The target was Activator of Hsp90 ATPase homologue 1/2-like C-terminal domain-containing protein.

Target sequence: MTDAQAVESLSLELTRVFQATRENVFRAWVDKDELKHWWGPKGFNTEIDTFDATPGGAYRLCMRAPDDSEHWLHGEFKEISPHDFLSMTWIWEGGDMAGHEMLVSITFTAVGDATEIKLTHSNLPSEGAVTAHNEGWTSALECFQETITGSA

Starting nanobody, numbered sequentially along the chain: QVQLVESGGGSVQAGGSLRLSCAASGNTSSLVVVGWFRQAPGKEREGVAALYLSSGSPYYADSVKGRFTVSLDNAKNTVYLQMNSLKPEDTALYYCAARTYPGWGGSFLTRPYQYWGQGTQVTVSA

Predicted structure:
């Protein structure tokens, strides 16, 4: 019997600092009424189908691109440590990676009066997927920055 | 609006090289990804290469990796596809395409693109 050789999964990691408390930053990720205002790359509009931010709870939402194409996403919240940590499975319903399960984890750390997040998106199926999600997250976190500064 | 115009196509012997150009005009600052596609007679259109304009990150189909290179001349708003070591199976009508958003759930080569050129023919003789 030959053991299957382990296949390394691809991941990305992003770190950002936001001028807001951990409580406020964390709430924007787990409160659907706040999340819908920033979620997605610039130009996307998010519509929430299901959003149960508890351990084991399901979520499903649609990000509508500027060309009106719909990008449906669903998953399950895994670990929720209020103000500290959040993780969820991440499954696109369309495109080349439809049905491929990934994991997103976010750590929230106080830096003085600000909050540093460290976002990890793991089990990505290709280098192209890494690049695409890095660009998408970068754009989404710029939207988040605009939302939490209060002027927006 | 954005307009894309391809050029540089032609006939070449197997093993030869060609450089395709995709000149963009109009509201080009809104573009995020430029892709190259091709369609051979009797086949479905397939993605060949893509370039994220902000990062300069390229992506290539397996069939062309190591032979084709995509690049940007930002001053001319032009994306190039350098095609080396051409094979008869590279014969196709080549299209440039562009879109204004990153791909979040799709691949570089299969997501819908918003703007398309009219194509330039590449013919590779055995």
């Amino acid at each position: 019997m030959t053991d299957a050789q382990a296949v390394e999964s691809l991941s990305l990691e992003l770190t950002r600092v936001f001028q807001a408390t951990r409580e406020n930053v964390f709430r924007a990720w787990v409160d659907k009424d706040e999340l819908k205002h920033w979620w997605g790359p610039k130009g996307f509009n998010t519509e929430i189908d299901t959003f149960d931010a508890t351990p084991g709870g399901a979520y499903r939402l649609c990000m509508r691109a500027p060309d009106d194409s719909e990008h449906w996403l669903h998953g399950e919240f895994k670990e929720i440590s209020p103000h500290d940590f959040l993780s969820m499975t991440w499954i696109w319903e369309g495109g080349d990676m439809a049905g491929h399960e990934m994991l997103v984890s976010i750590t929230f750390t106080a830096v003085g009066d600000a909050t540093e997040i460290k976002l990890t998106h793991s089990n990505l199926p290709s280098e192209g997927a890494v690049t695409a999600h890095n660009e998408g997250w970068t754009s989404a976190l710029e939207c988040f920055q605009e939302t939490i500064t209060g002027s927006a | 609006q954005v307009q894309l115009v391809e050029s540089g196509g032609g006939s070449v012997q197997a093993g030869g090289s060609l450089r395709l150009s995709c000149a963009a005009s109009g509201n080009t600052s809104s573009l995020v990804v430029v892709g190259w596609f091709r369609q051979a007679p009797g086949k479905e259109r397939e993605g060949v290469a893509a370039l994220y304009l902000s990062s300069g990150s390229p992506y290539y189909a397996d069939s062309v990796k190591g032979r084709f290179t995509v690049s940007l001349d930002n001053a001319k708003n032009t994306v190039y596809l350098q095609m080396n070591s051409l094979k008869p199976e590279d014969t196709a009508l080549y299209y440039c395409a562009a879109r204004t958003y990153p791909g979040w759930g799709g691949s570089f080569l299969t997501r819908p693109y918003q703007y398309w050129g009219q194509g330039t023919q590449v013919t590779v003789s055995a």

Nothing was measured in a laboratory; all structures and changes in binding are computed predictions.

The first design mutated the binder's proline 102 to isoleucine in CDR3, where the proline lay against target Pro41 and Glu135. The modelled interface improved, and this design became the parent. Ile102 kept the Glu135 contact, while binder Lys65 gained a salt bridge to target Glu127 and binder Trp104 reached target Trp39. Binder Tyr101 lost a hydrogen bond to target Asp67. Removing proline's backbone constraint may have let the loop settle differently.

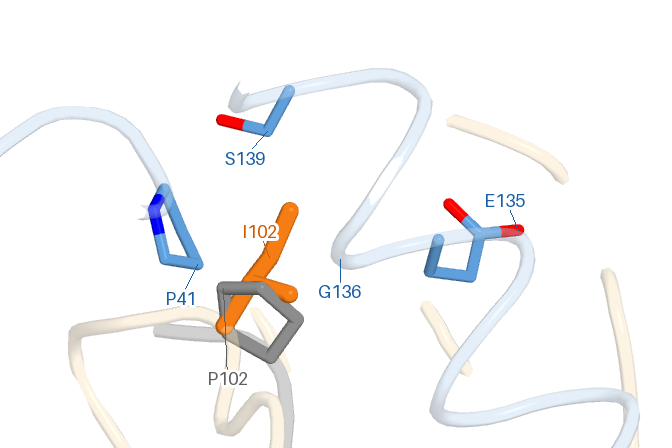
Proline 102 to isoleucine, with the old side chain gray, the new one orange, and target Pro41, Glu135, Gly136 and Ser139 blue. Only one of the repeated predictions is pictured each time, with dashes for its possible hydrogen bonds; the text follows the consensus of the predictions, so the two can differ.

Next came glycine 103 to leucine and serine 107 to aspartate, both in CDR3. Gly103 had only grazed target Ala132, and Ser107 had hydrogen-bonded to target Asp96. The pair was predicted to bind better and was carried forward. Leu103 rested against target His71, and binder Tyr101 recovered its hydrogen bond. These gains perhaps outweighed placing Asp107 beside the similarly charged Asp96.

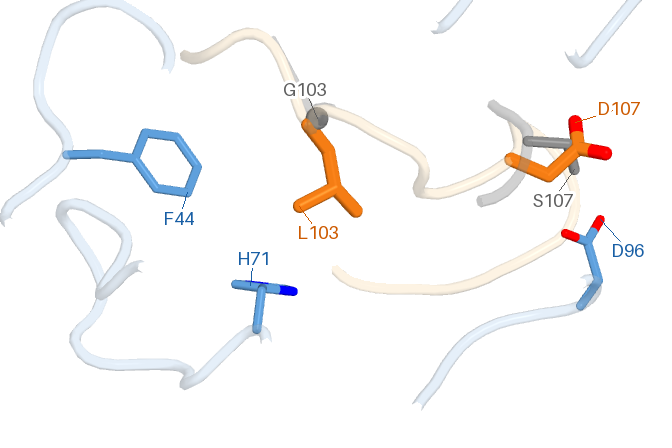
Glycine 103 to leucine and serine 107 to aspartate, with target Phe44, His71 and Asp96.

Another design combined tyrosine 101 to glutamate, leucine 103 to alanine and glycine 105 to glutamine. On the target, Tyr101 had covered Phe44, Ala65, Pro66 and Asp67, Leu103 had met His71, and Gly105 had brushed Trp92, Met97 and His133. The modelled interface deteriorated sharply. Gln105 reached Trp92, but Ala103 lost contact, and Glu101 covered less of the patch while bringing negative charge near Asp67. Lost packing and repulsion probably both contributed.

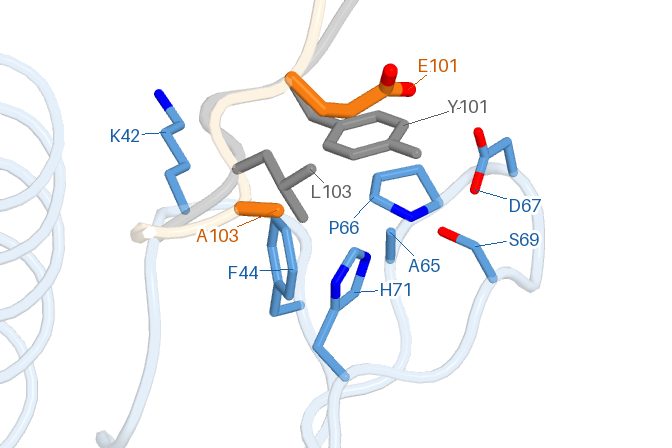
Tyrosine 101 to glutamate and leucine 103 to alanine, with target Phe44, Pro66, Asp67 and His71.

Tyrosine 52 to proline, in CDR2, was paired with isoleucine 102 to tyrosine. Tyr52 had leaned on Thr131 and Glu135 of a target helix, and the parent's Ile102 on target Pro41 and Glu135. This design was predicted to bind worse. Tyr102 kept both partners, but Pro52 held only Glu135, suggesting that reduced helix coverage was part of the cost.

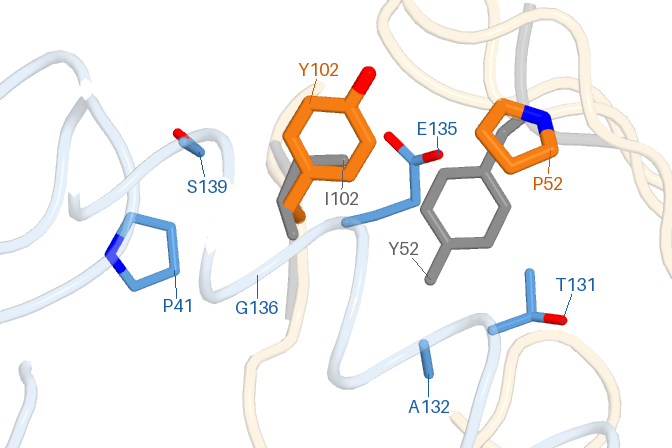
Tyrosine 52 to proline and isoleucine 102 to tyrosine, with target Pro41, Thr131 and Glu135.

The same parent received tyrosine 52 to phenylalanine and aspartate 107 to phenylalanine, altering the helix contact and the acid beside target Asp96. The modelled interface deteriorated. Phe52 added target Ala132, and Phe107 exchanged Asp96 for target Gly95. With packing gained and a repulsion removed, the contacts did not readily explain the result.

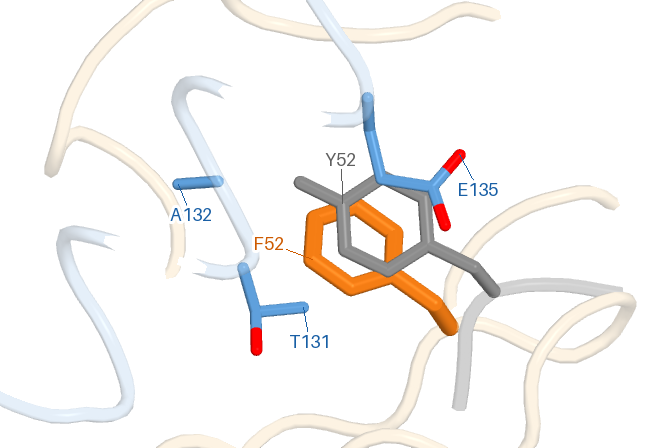
Tyrosine 52 to phenylalanine, with target Thr131, Ala132 and Glu135.

Isoleucine 102 to tryptophan was tested alone, at the site touching target Pro41 and Glu135. Predicted binding worsened. Tryptophan reached the same partners, so its bulky rings apparently suited this spot less well than a compact, branched side chain.

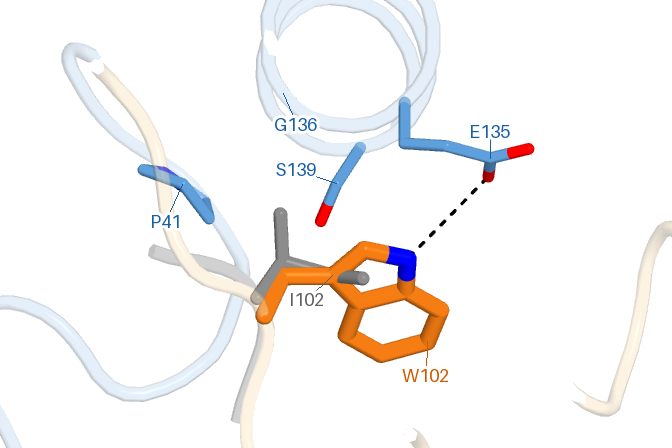
Isoleucine 102 to tryptophan, with target Pro41, Glu135, Gly136 and Ser139.

Isoleucine 102 to tyrosine then joined glycine 105 to serine and aspartate 107 to histidine. Ile102 had contacted target Pro41 and Glu135, Gly105 had skimmed the surface around target Trp92, and Asp107 had adjoined target Asp96. The combination was predicted to bind far worse. Tyr102 added target Ser139, His107 met target Gly95, and Ser105 touched Trp92 and hydrogen-bonded to target His71, which binder Leu103 no longer reached. The added bulk may have displaced the loop.

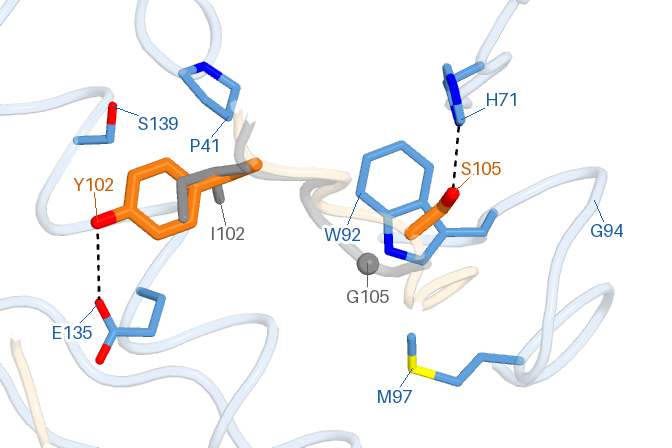
Isoleucine 102 to tyrosine and glycine 105 to serine, with target His71, Trp92, Glu135 and Ser139.

The following design carried tyrosine 52 to tryptophan, arginine 99 to glycine and leucine 109 to glutamate. Tyr52 had touched target Thr131 and Glu135; in CDR3, Arg99 had no lasting target partner and Leu109 scarcely reached target Asp96. The modelled interface improved, and all three mutations entered the parent. Trp52 hydrogen-bonded to Thr131 and extended its packing to target Ala132. Glu109 met target Gly95 and bonded to the Asp96 backbone despite their like charges. Binder Asp107 left Asp96 for a hydrogen bond to target Ser126, and binder Arg111 reached target Ser69. Tryptophan's broad ring and hydrogen-bond donor plausibly suited the helix, although no mutation was isolated.

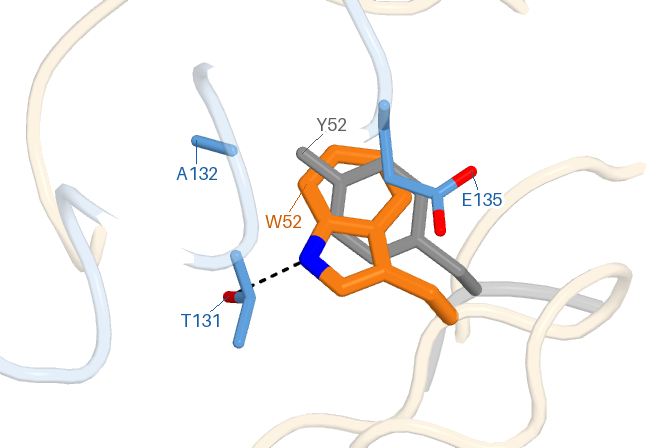
Tyrosine 52 to tryptophan, with target Thr131, Ala132 and Glu135.

Tryptophan 52 to threonine and glutamate 109 to leucine changed the residues facing that helix and the target's Gly95 and Asp96. The design was predicted to bind worse. Thr52 retained only target Glu135, Leu109 had no stable partner, and the contacts with target Ser126 and Ser69 disappeared. Binder Phe108 moved onto the helix, evidently without compensating. At least one of the replaced residues therefore seemed useful.

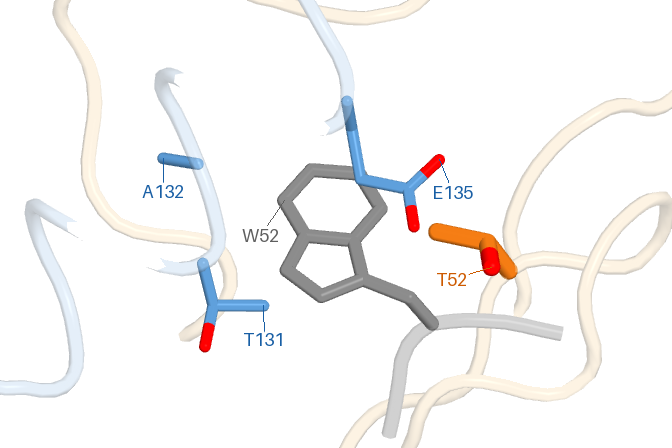
Tryptophan 52 to threonine, with target Thr131, Ala132 and Glu135.

A single mutation, tyrosine 101 to leucine, replaced the ring that spanned target Phe44, Ala65 and Pro66 and hydrogen-bonded to target Asp67. The modelled interface deteriorated. Leu101 held only Pro66, although binder Leu103 picked up Phe44. Hydrophobicity alone seemed insufficient: like glutamate earlier, leucine lacked tyrosine's flat surface and hydroxyl.

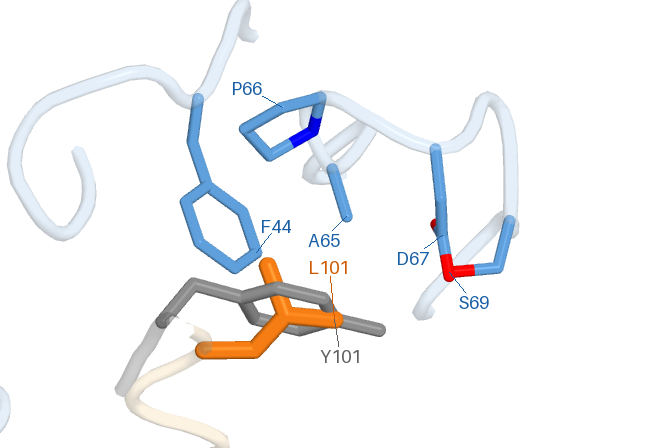
Tyrosine 101 to leucine, with target Phe44, Ala65, Pro66 and Asp67.

Serine 55 to threonine, in CDR2, accompanied leucine 103 to arginine. Ser55 had hydrogen-bonded to target Glu135, and Leu103 had lain against target His71. Predicted binding was much worse. Yet Thr55 preserved its bond and Arg103 added one to His71, while binder Arg111 lost target Ser69. The contacts hardly explained so large a decline, though partly burying arginine's charge could have been costly.

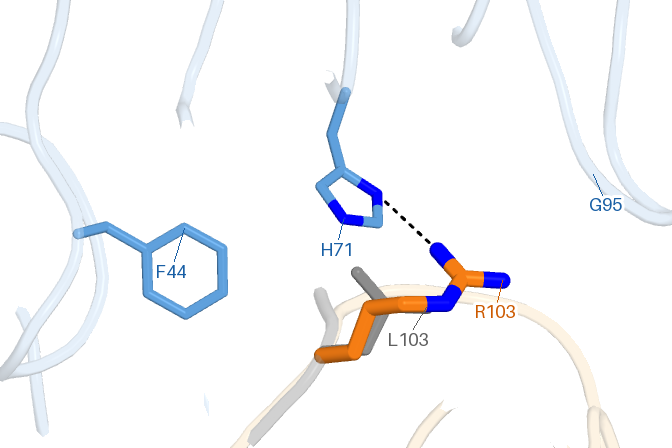
Leucine 103 to arginine, with target Phe44, His71 and Gly95.

Tyrosine 59 to arginine changed a CDR2 residue resting on target Gly128. The result was predicted to bind worse. Arg59 hydrogen-bonded to the Gly128 backbone, but binder Trp52 lost its bond to target Thr131, and binder Ile102 and Arg111 left target Pro41 and Ser69, respectively. A local gain had apparently disturbed the wider fit.

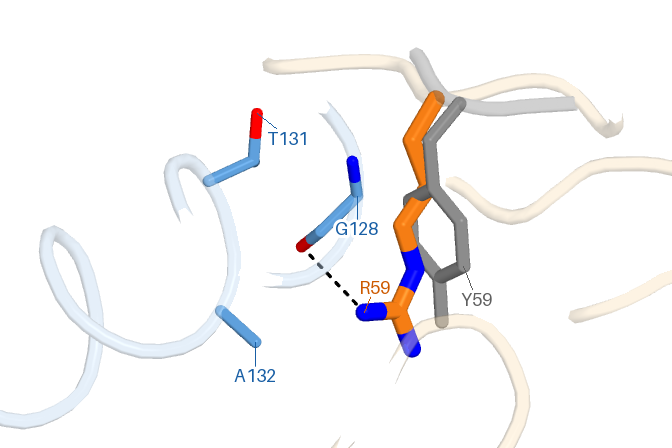
Tyrosine 59 to arginine, with target Gly128, Thr131 and Ala132.

Tryptophan 52 to phenylalanine, aspartate 107 to phenylalanine and arginine 111 to lysine came together. On the target, Trp52 had bonded to Thr131 and Asp107 to Ser126 and the Ala129 backbone, while Arg111 had touched Asp67 and Ser69. The modelled interface deteriorated greatly. Phe52 kept the helix packing and Phe107 found target Met97, but neither side chain could supply the old hydrogen bonds, and Lys111 made only faint contact. These losses probably accumulated.

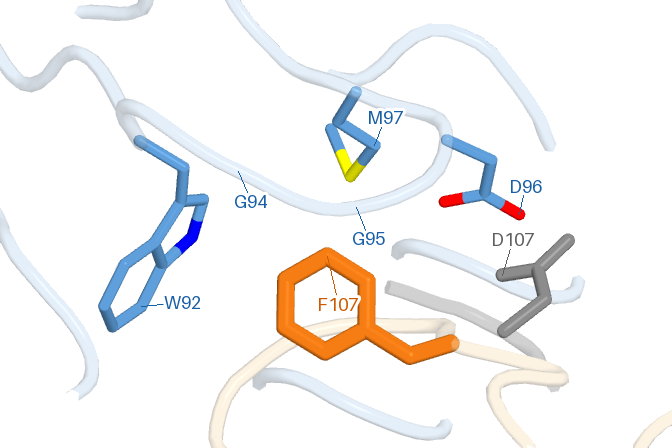
Aspartate 107 to phenylalanine, with the old binder overlaid on the new pose beside target Gly95, Asp96 and Met97.

Within CDR2, serine 55 to alanine was combined with proline 58 to valine. Ser55 had bonded to target Glu135, whereas Pro58 had just grazed target Thr131. This design was predicted to bind far worse. Ala55 lost the bond, Val58 made no lasting contact, and binder Trp52 lost its bond to Thr131. The missing hydroxyl was a plausible cause, though replacing proline could also have reshaped the loop.

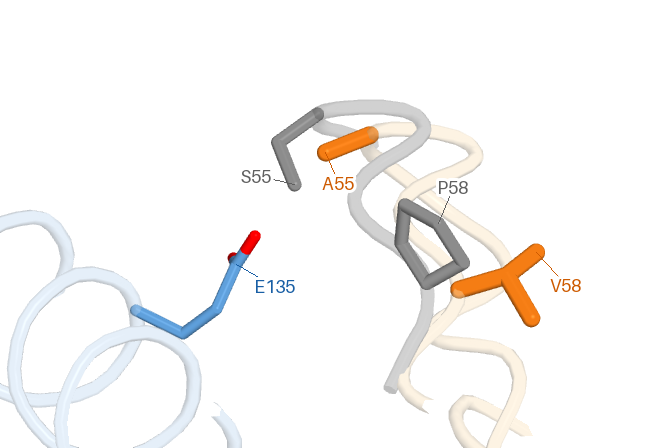
Serine 55 to alanine and proline 58 to valine, with target Glu135.

In CDR3, tyrosine 101 to histidine was joined by isoleucine 102 to proline and phenylalanine 108 to leucine. Tyr101 had covered the target's Phe44 patch, Ile102 had met target Pro41 and Glu135, and Phe108 had brushed target Asp96. Predicted binding fell steeply. The binder could not be placed reliably, leaving no contacts to interpret, although earlier single mutations had favored both Tyr101 and Ile102.

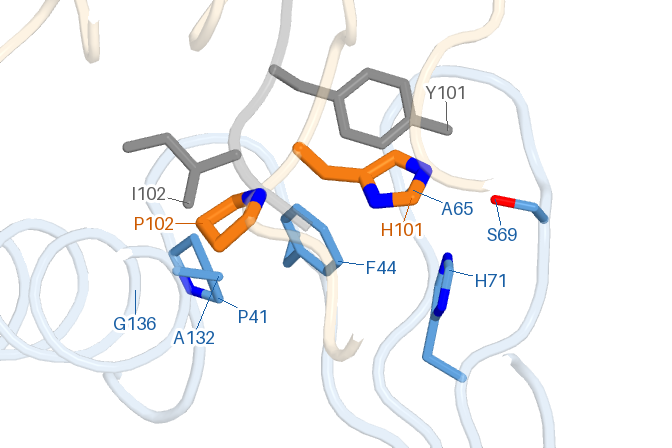
Tyrosine 101 to histidine and isoleucine 102 to proline, with target Pro41, Phe44 and Ala65.

Tryptophan 52 to isoleucine, isoleucine 102 to tyrosine and arginine 111 to phenylalanine altered the residues touching, respectively, the target's helix around Thr131, its Pro41 and Glu135, and its Asp67 and Ser69. The modelled interface deteriorated severely. Ile52 retained only Glu135, Tyr102 bonded to the Glu135 backbone but left Pro41, and Phe111 merely skimmed target Ala132. Binder Asp107 and Glu109 also lost hydrogen bonds, suggesting a broadly disturbed fit.

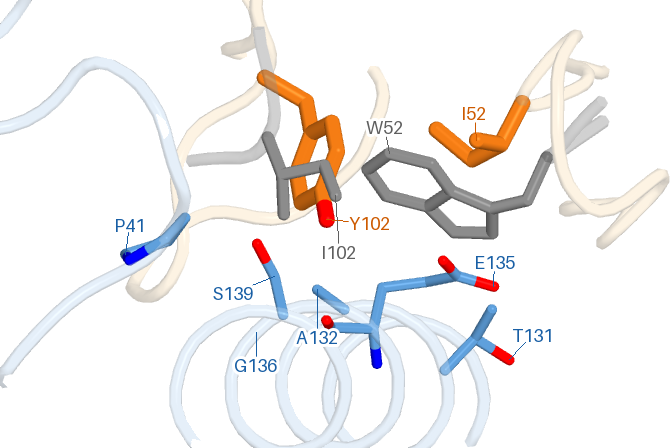
Tryptophan 52 to isoleucine and isoleucine 102 to tyrosine, with target Pro41, Thr131 and Glu135.

The best design overall was the eighth, which carried Trp52, Gly99, Ile102, Leu103, Asp107 and Glu109. It was predicted to bind far better than the starting nanobody, with moderate confidence in its modelled interface.

Final sequence: QVQLVESGGGSVQAGGSLRLSCAASGNTSSLVVVGWFRQAPGKEREGVAALWLSSGSPYYADSVKGRFTVSLDNAKNTVYLQMNSLKPEDTALYYCAAGTYILWGGDFETRPYQYWGQGTQVTVSA

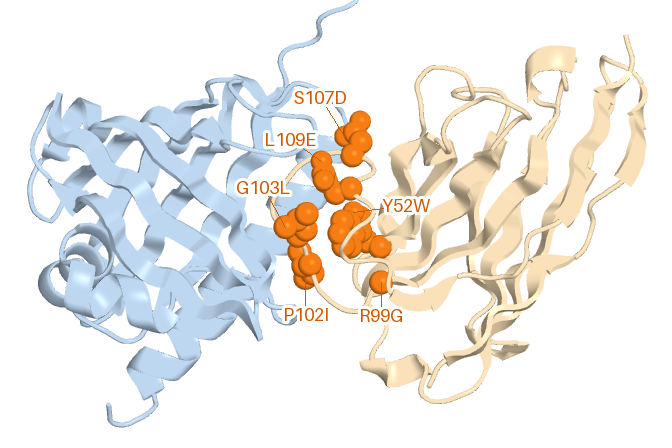
The final complex, with the target pale blue, the binder pale orange and side chains differing from the start as orange spheres.

The predictions favored a binder built around aromatic and aliphatic CDR3 residues. Trp104, never mutated, nestled among target residues including Trp39, Met63, Trp90, Trp92 and Trp137. Beside it, the preferred choices were tyrosine at 101 for target Phe44 and Asp67, compact isoleucine at 102 for target Pro41 and Glu135, and leucine at 103 for target His71. Along the target helix, they were tryptophan at 52, a small hydroxyl side chain at 55 and tyrosine at 59. Binder Asp107 and Glu109 supplied hydrogen bonds, and Arg111 added packing. Only positions 59, 101 and 102 were tested alone, so the other preferences were less certain.

The predictions disfavored designs with aromatics at 102 or 107, smaller residues at 52 or 101, arginine at 59 or 103, or no hydroxyl at 55. They also repeatedly went against designs that gained a hydrogen bond while giving up established contacts elsewhere.